# Tuning a nanobody against a MobA-like NTP transferase domain-containing protein

Target sequence: MDIIPILLLAAGQSRRMGGADKLMQEIDGMPLLRRTALRAIPVAPVIAALPPAPHPRHGALVGLTLDIVEVPDAAEGMNASLRRAVAALPPEAPAAMILLADLPDLTESDLNTVRRAVDFSQKNLIWRGATEDGQPGHPVVFHRCLFPQLLALRGDQGAQPLVRDHADRVALVPLPGQHARTDLDTPEAWADWRARQQ

Starting nanobody (VHH) sequence: EVQLVESGGGLVQPGGSLTLSCAASGSSLSTFDVAWYRQAPGKKRELVAGILYEAPDFYMDSVKGRFTISRDNAKNSVYLQMNSLRAEDTAVYYCTALDVRRGLSLGNLYWGQGTLVTVSS

Here is the predicted structure of the unmutated complex.
Amino acid sequence: MDIIPILLLAAGQSRRMGGADKLMQEIDGMPLLRRTALRAIPVAPVIAALPPAPHPRHGALVGLTLDIVEVPDAAEGMNASLRRAVAALPPEAPAAMILLADLPDLTESDLNTVRRAVDFSQKNLIWRGATEDGQPGHPVVFHRCLFPQLLALRGDQGAQPLVRDHADRVALVPLPGQHARTDLDTPEAWADWRARQQ
Amino acid sequence: EVQLVESGGGLVQPGGSLTLSCAASGSSLSTFDVAWYRQAPGKKRELVAGILYEAPDFYMDSVKGRFTISRDNAKNSVYLQMNSLRAEDTAVYYCTALDVRRGLSLGNLYWGQGTLVTVSS
């Protein structure tokens, strides 16, 4: 059976949080990073890309069954994290799901919805979560034929240039509401999100 | 060290056929993901087709039905059979090989030098 590993990207800096680490901010006593990892682990094997130890983010994942890859060059941009995460994939992986750690509304069910939509017919090479009204978002699954191009990416745009170059091969996978795009990048975004959780 | 050498390019008329070859030395391609890219003048390099280790082959829509990729492990070679060629297929064609069993890194990704295909009357 095809296993699609999850690459949990968590090596980036929290530039918009005034010096605070957004992935270590807590929801009901749990760091956001740990909360995201716990939702991903039941879906597929997880490889978490983190800054080198020592770093508080390592403590957030203690006791979880997942693999960690350290990204000492994360300051170069998102694509350093992508390259190192892709390099840690098992050789037989037919695809990889890219999961950002700062999307608090993505559920285990959402990740499974995207995973189950993956069809290795020759038409689609990219499967990505979308909002209920069709706006592209996260997570994003890449067919392994694109791994050489992921490895070649540089800078901090993530995989967006690759997705753009293969736009006719992208399948959008609708998720409830705004789950695919809600992120927590600022203190105001956190406050608004917490108010909605009641 | 793995080296890839493409051959079989040349001048052909529209509707014609060519077979490109990608021959490897230094390691067996039997467990590699092998793909063809092409770069037309003034355009970005683009993926064309690939033959994947223990997975289905793939073809981009622009070549599906006209191109066929195959592997001959005894000759340590991958072939791209190109039929019904069109002017827009004119490009330098590059073979790539990724040693997926050794790891997914640029150090295990190899490129050939390219072979020119010109489709012209």

The site on this MobA-like protein includes a stretch running from helix into loop at V86–P94, a helix at R144–L151, and charged residues around D165–R169. The starting nanobody reached it with all three CDR loops and part of its framework. All structures and binding outcomes here were computed by a model, and none was measured experimentally. Residues are numbered sequentially along each chain, without an antibody numbering scheme.

Each candidate was made from, and compared with, the working design, meaning the best one up to that point.

## 1. A55→L

With A55→L in CDR2, predicted binding was stronger. Alanine had only grazed target R144, whereas leucine rested against both R144 and P94, probably covering their nonpolar carbons with its longer side chain. Target E92 also gained contact with binder Y53 and a salt bridge with binder R101. This candidate became the working design.

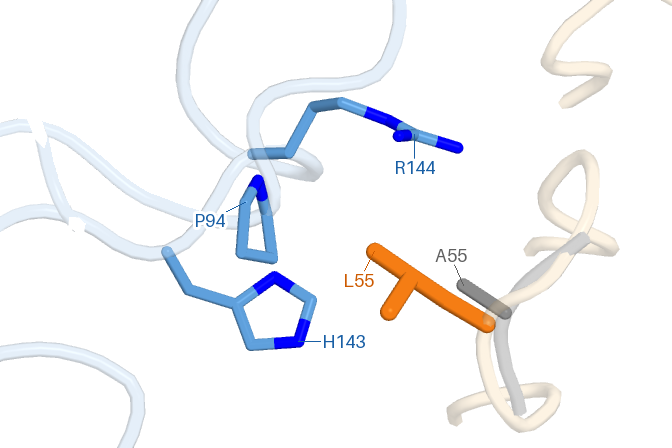
A55→L beside target P94, H143 and R144, with the old side chain gray, the new one orange and target residues blue. Each close-up shows one of several predicted models, with close polar atoms joined by dashes; the discussion ignores those that don't recur across predictions.

## 2. Y53→H

Y53→H in CDR2 left computed binding about level. Histidine preserved the backbone hydrogen bond to target R144 but lost tyrosine's contact with target E92, and binder R101 lost its salt bridge there. Those E92 contacts apparently contributed little. Tyrosine stayed.

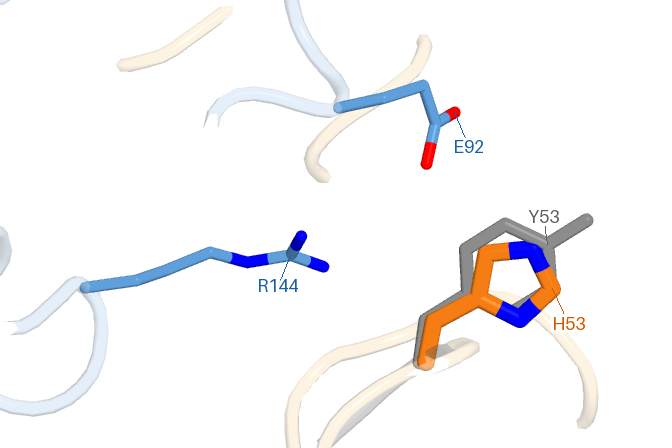
Y53→H with target E92 and R144.

## 3. V100→F

The CDR3 edit V100→F made little difference to predicted affinity. Valine had skimmed target P91, E92 and R144. Phenylalanine lay more fully against P91 and R144, but binder Y53 lost contact with E92. The added bulk brought no net benefit and was not kept.

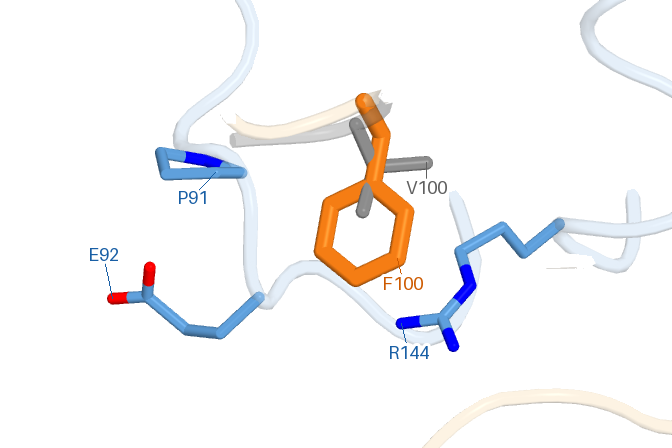
V100→F near target P91, E92 and R144.

## 4. L55→W

The calculation disfavored L55→W in CDR2. Tryptophan retained leucine's contacts with target P94 and R144 and reached F120, while binder Y53 and R101 lost their interactions with target E92. Similar losses were harmless in candidate 2, so an awkward fit of the large, rigid ring seems a likelier cause. Leucine remained.

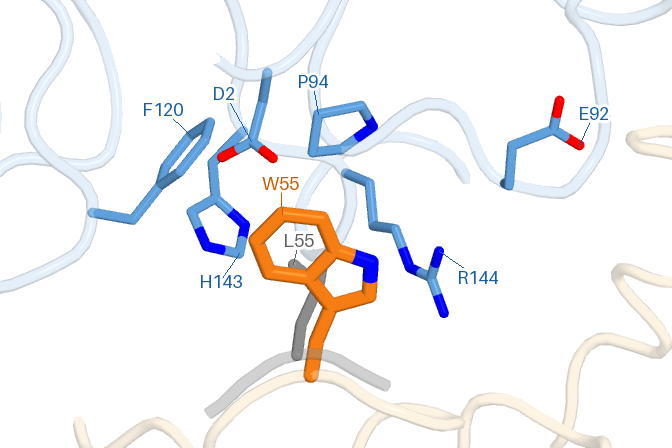
L55→W among target E92, P94, F120, H143 and R144.

## 5. F58→S

Computed binding went down sharply with F58→S in CDR2. Phenylalanine had lain against target C145; with serine, the nanobody could not be placed reliably, so no new contacts could be read. Such a short, polar side chain may have left an important space unfilled. The edit was dropped.

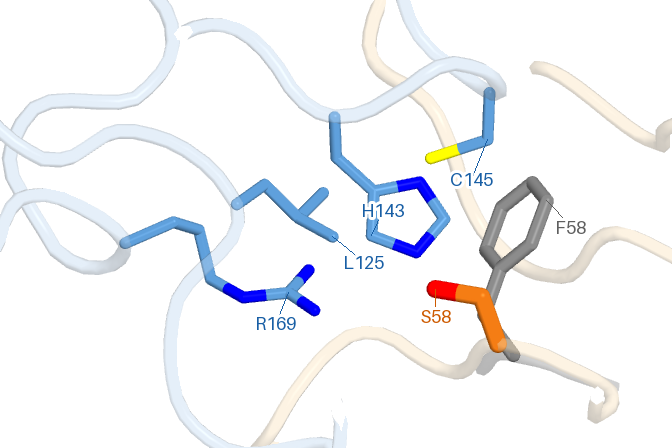
F58→S with target L125, H143, C145 and R169.

## 6. L98→F

L98→F in CDR3 was predicted to stabilize the complex. Leucine had touched target P148, and phenylalanine extended that contact to L151, plausibly covering more of the helix's hydrophobic face. Binder D61 also formed a salt bridge with target K123. The edit joined L55 in the working design.

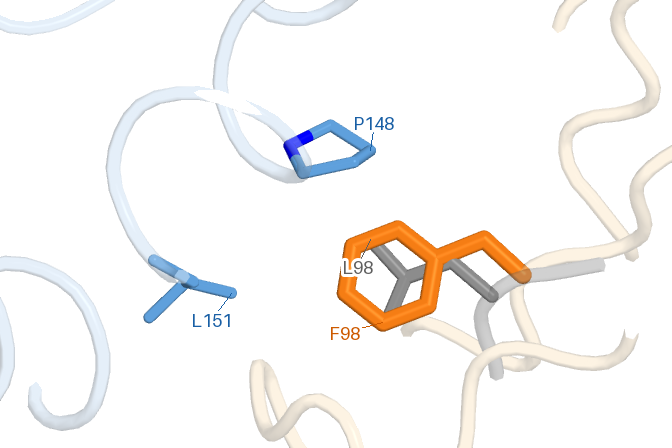
L98→F beside target P148 and L151.

## 7. F58→R

Predicted binding held steady with F58→R. In place of the ring's contact with target C145, arginine leaned on L125 and hydrogen-bonded to H143 and the backbone of F120 and Q122. Among other shifts, binder D61 switched from target K123 to R169, and binder F98 from target L151 to R144. Unlike serine, this polar residue seems to have been long enough to find compensating partners. Phenylalanine was retained.

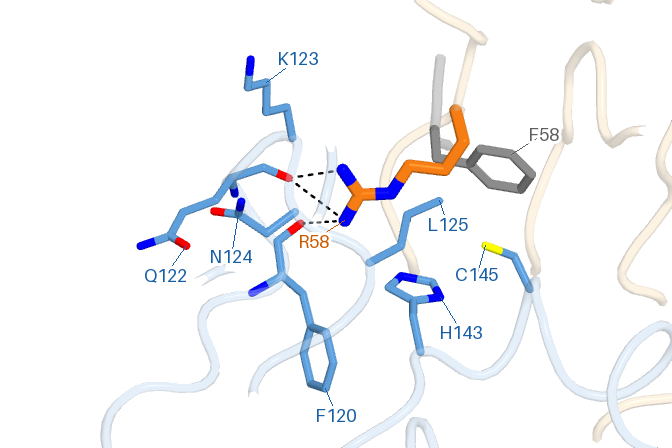
F58→R among target F120, Q122, L125, H143 and C145.

## 8. L55→Q

L55→Q was neither favored nor disfavored by the calculation. Glutamine maintained contact with target P94 and R144 and added a hydrogen bond to the E92 backbone, while binder Y53 lost its backbone bond to R144. Alongside alanine and tryptophan, this suggests that moderate size mattered more here than polarity. The working design kept leucine.

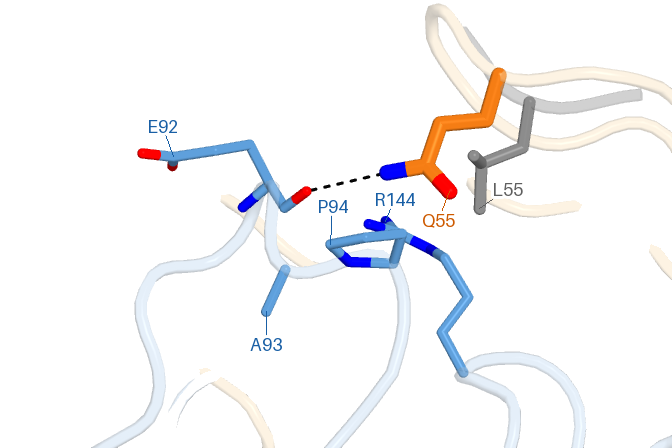
L55→Q with target E92, A93, P94 and R144.

## 9. L104→G

After L104→G in CDR3, predicted affinity was about the same. Glycine gave up leucine's hydrophobic contacts with target V86, L89 and F147 but made a main-chain hydrogen bond with A87. Binder V100 gained a similar bond with target E92, and some framework contacts shifted. The backbone bonds may have offset the lost packing. The edit was not carried forward.

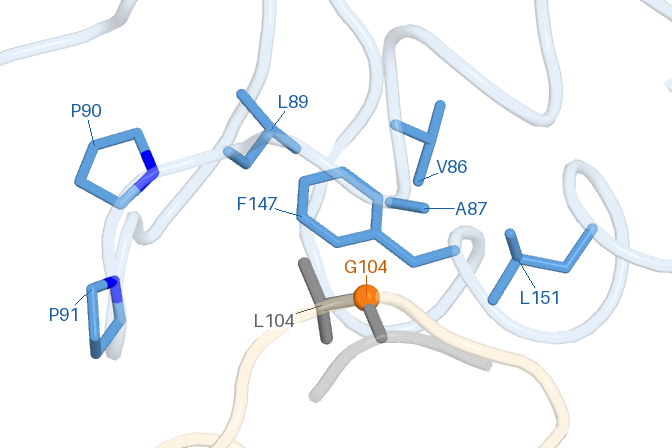
L104→G near target V86, A87, L89 and F147.

## 10. D33→W

Predicted binding was far weaker with D33→W in CDR1. Aspartate had formed a salt bridge with target R144, and the tryptophan candidate yielded no trustworthy arrangement of the complex. Lost charge, added bulk or both could be responsible, since this edit changed them together. Aspartate stayed.

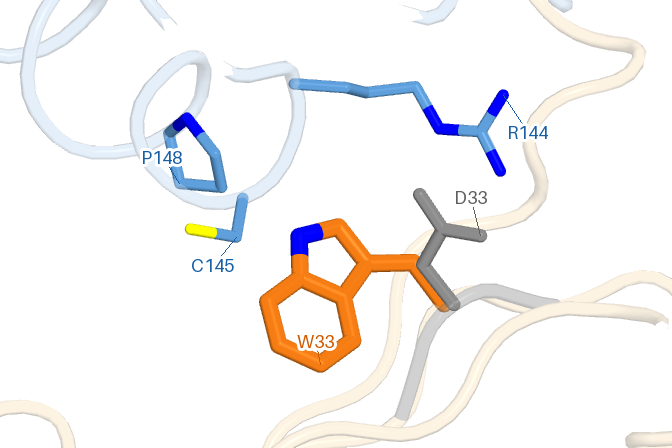
D33→W laid onto the working design's pose, with target R144, C145 and P148.

## 11. L104→F

Computed binding went up with L104→F. Phenylalanine held leucine's contacts with target V86, L89 and F147 and also reached P91, E92, A93 and R144. Binder V100 gained a main-chain hydrogen bond with target E92 and contact with R144, while binder D61 paired with target R169. Leucine had done no better than glycine, so the benefit probably came from the ring spanning the gap between loop and helix. This candidate, carrying L55, F98 and F104, became the working design.

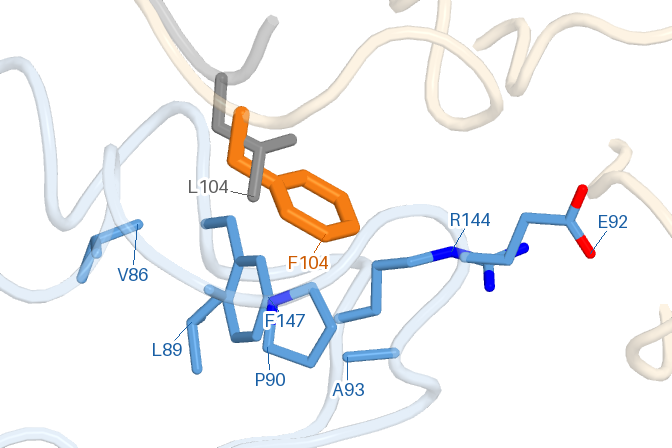
L104→F among target V86, L89, E92, A93, R144 and F147.

## 12. R101→G

R101→G in CDR3 had no appreciable effect on predicted binding. Arginine had rested on target E92 and formed a salt bridge with it; glycine merely brushed P91 and E92, while binder V100 picked up contact with E92. Salt bridges often yield little when water competes for the charges, which may apply here. Arginine was kept.

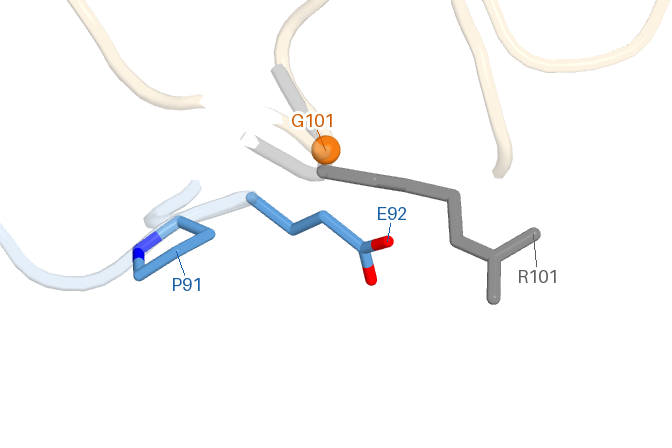
R101→G beside target P91 and E92.

## 13. R101→A

The calculation was indifferent to R101→A. Alanine also lost the salt bridge and only lightly touched target P91 and E92, with binder V100 again settling against E92. This supported the inference that arginine's charge was dispensable. The working design did not change.

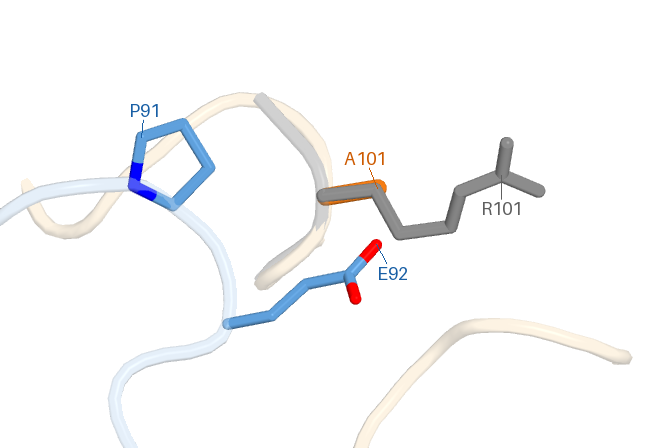
R101→A with target P91 and E92.

## 14. Y59→E

With Y59→E in CDR2, computed binding stayed roughly where it was. Both residues hydrogen-bonded to target R169 through their backbone, which may explain why trading a ring for a negative charge mattered little. Binder L52 gained contact with target C145, without evident benefit. Tyrosine remained.

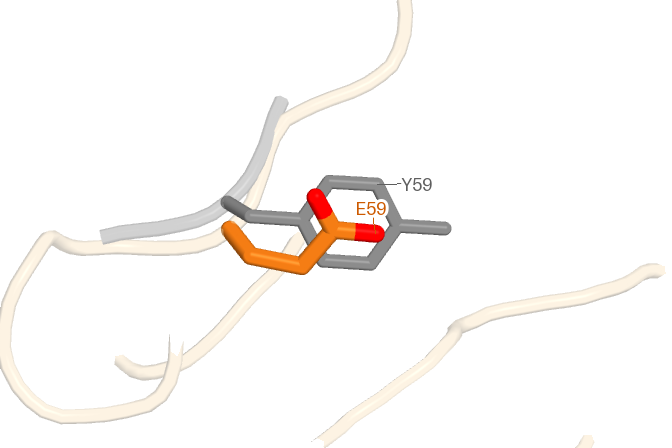
Y59→E, with no target residue near enough to be drawn.

## 15. F58→L

F58→L gave essentially the same predicted affinity. Leucine preserved the contact with target C145, although binder M60 drew away from target L125 and R169. Taken with serine and arginine, this suggests that position 58 needed sufficient bulk, but not necessarily a ring. The edit was not adopted.

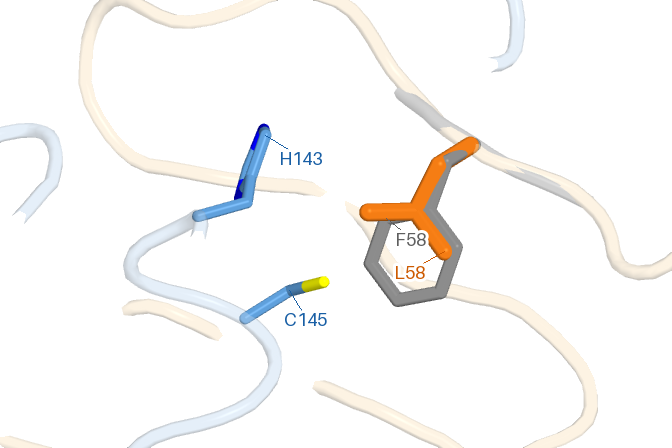
F58→L beside target H143 and C145.

## 16. Y59→D

Y59→D was predicted to neither stabilize nor destabilize the complex. Aspartate, shorter than glutamate but equally charged, made the same backbone hydrogen bond to target R169 as tyrosine, and other contacts were unchanged. This candidate was set aside.

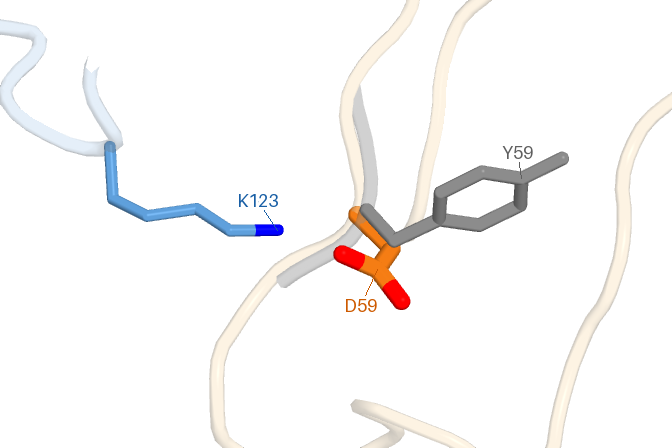
Y59→D with target K123.

## 17. Y59→Q

Predicted binding was comparable after Y59→Q. The backbone bond to target R169 persisted, and binder L52 gained contact with target C145. Aromatic, acidic and neutral polar residues all fared alike, as expected of a position acting through its main chain. Tyrosine stayed.

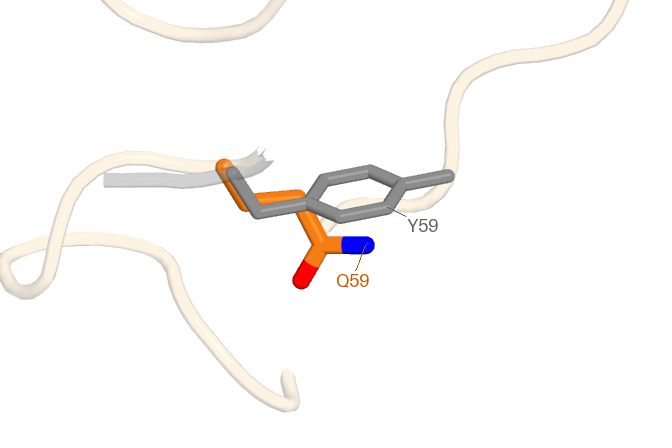
Y59→Q, with no target residue within drawing distance.

## The best design and what this target wants

Candidate 11 was the best overall. It combined A55→L, L98→F and L104→F, and its predicted binding was far stronger than that of the starting nanobody.

Final sequence: EVQLVESGGGLVQPGGSLTLSCAASGSSLSTFDVAWYRQAPGKKRELVAGILYELPDFYMDSVKGRFTISRDNAKNSVYLQMNSLRAEDTAVYYCTAFDVRRGFSLGNLYWGQGTLVTVSS

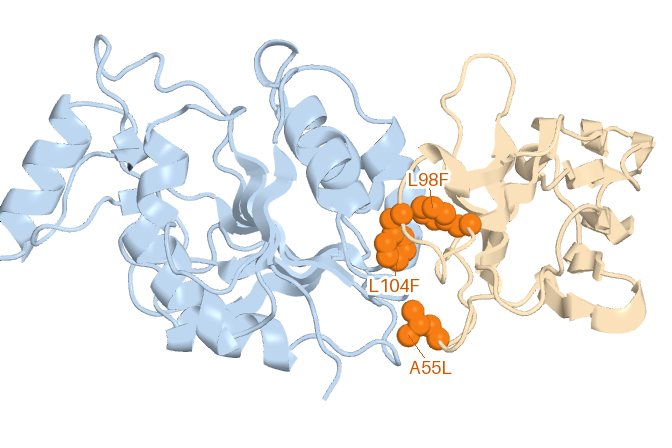
The whole final complex, with the target pale blue, the binder pale orange and side chains that differ from the start as orange spheres.

The predictions favor a binder that surrounds target R144 and covers the neighboring hydrophobic surface. They favor phenylalanine at binder 104, reaching from target V86–A93 across to R144 and F147, and at binder 98, over target P148 and L151. At binder 55 they favor a medium-sized side chain, leucine or glutamine, against target P94 and R144. Binder 58 appears to need a substantial side chain, with phenylalanine, leucine and arginine all serving. Binder D33 is best left paired with target R144, although only one replacement was tried.

The edits to avoid, by these predictions, are tryptophan at binder 33 or 55 and serine at 58. Binder positions 53, 59, 100 and 101 tolerated the replacements tried but gained nothing from them. Extra contacts alone did not guarantee higher predicted affinity: the gains came with larger hydrophobic side chains at positions where the target seemed to have room for them.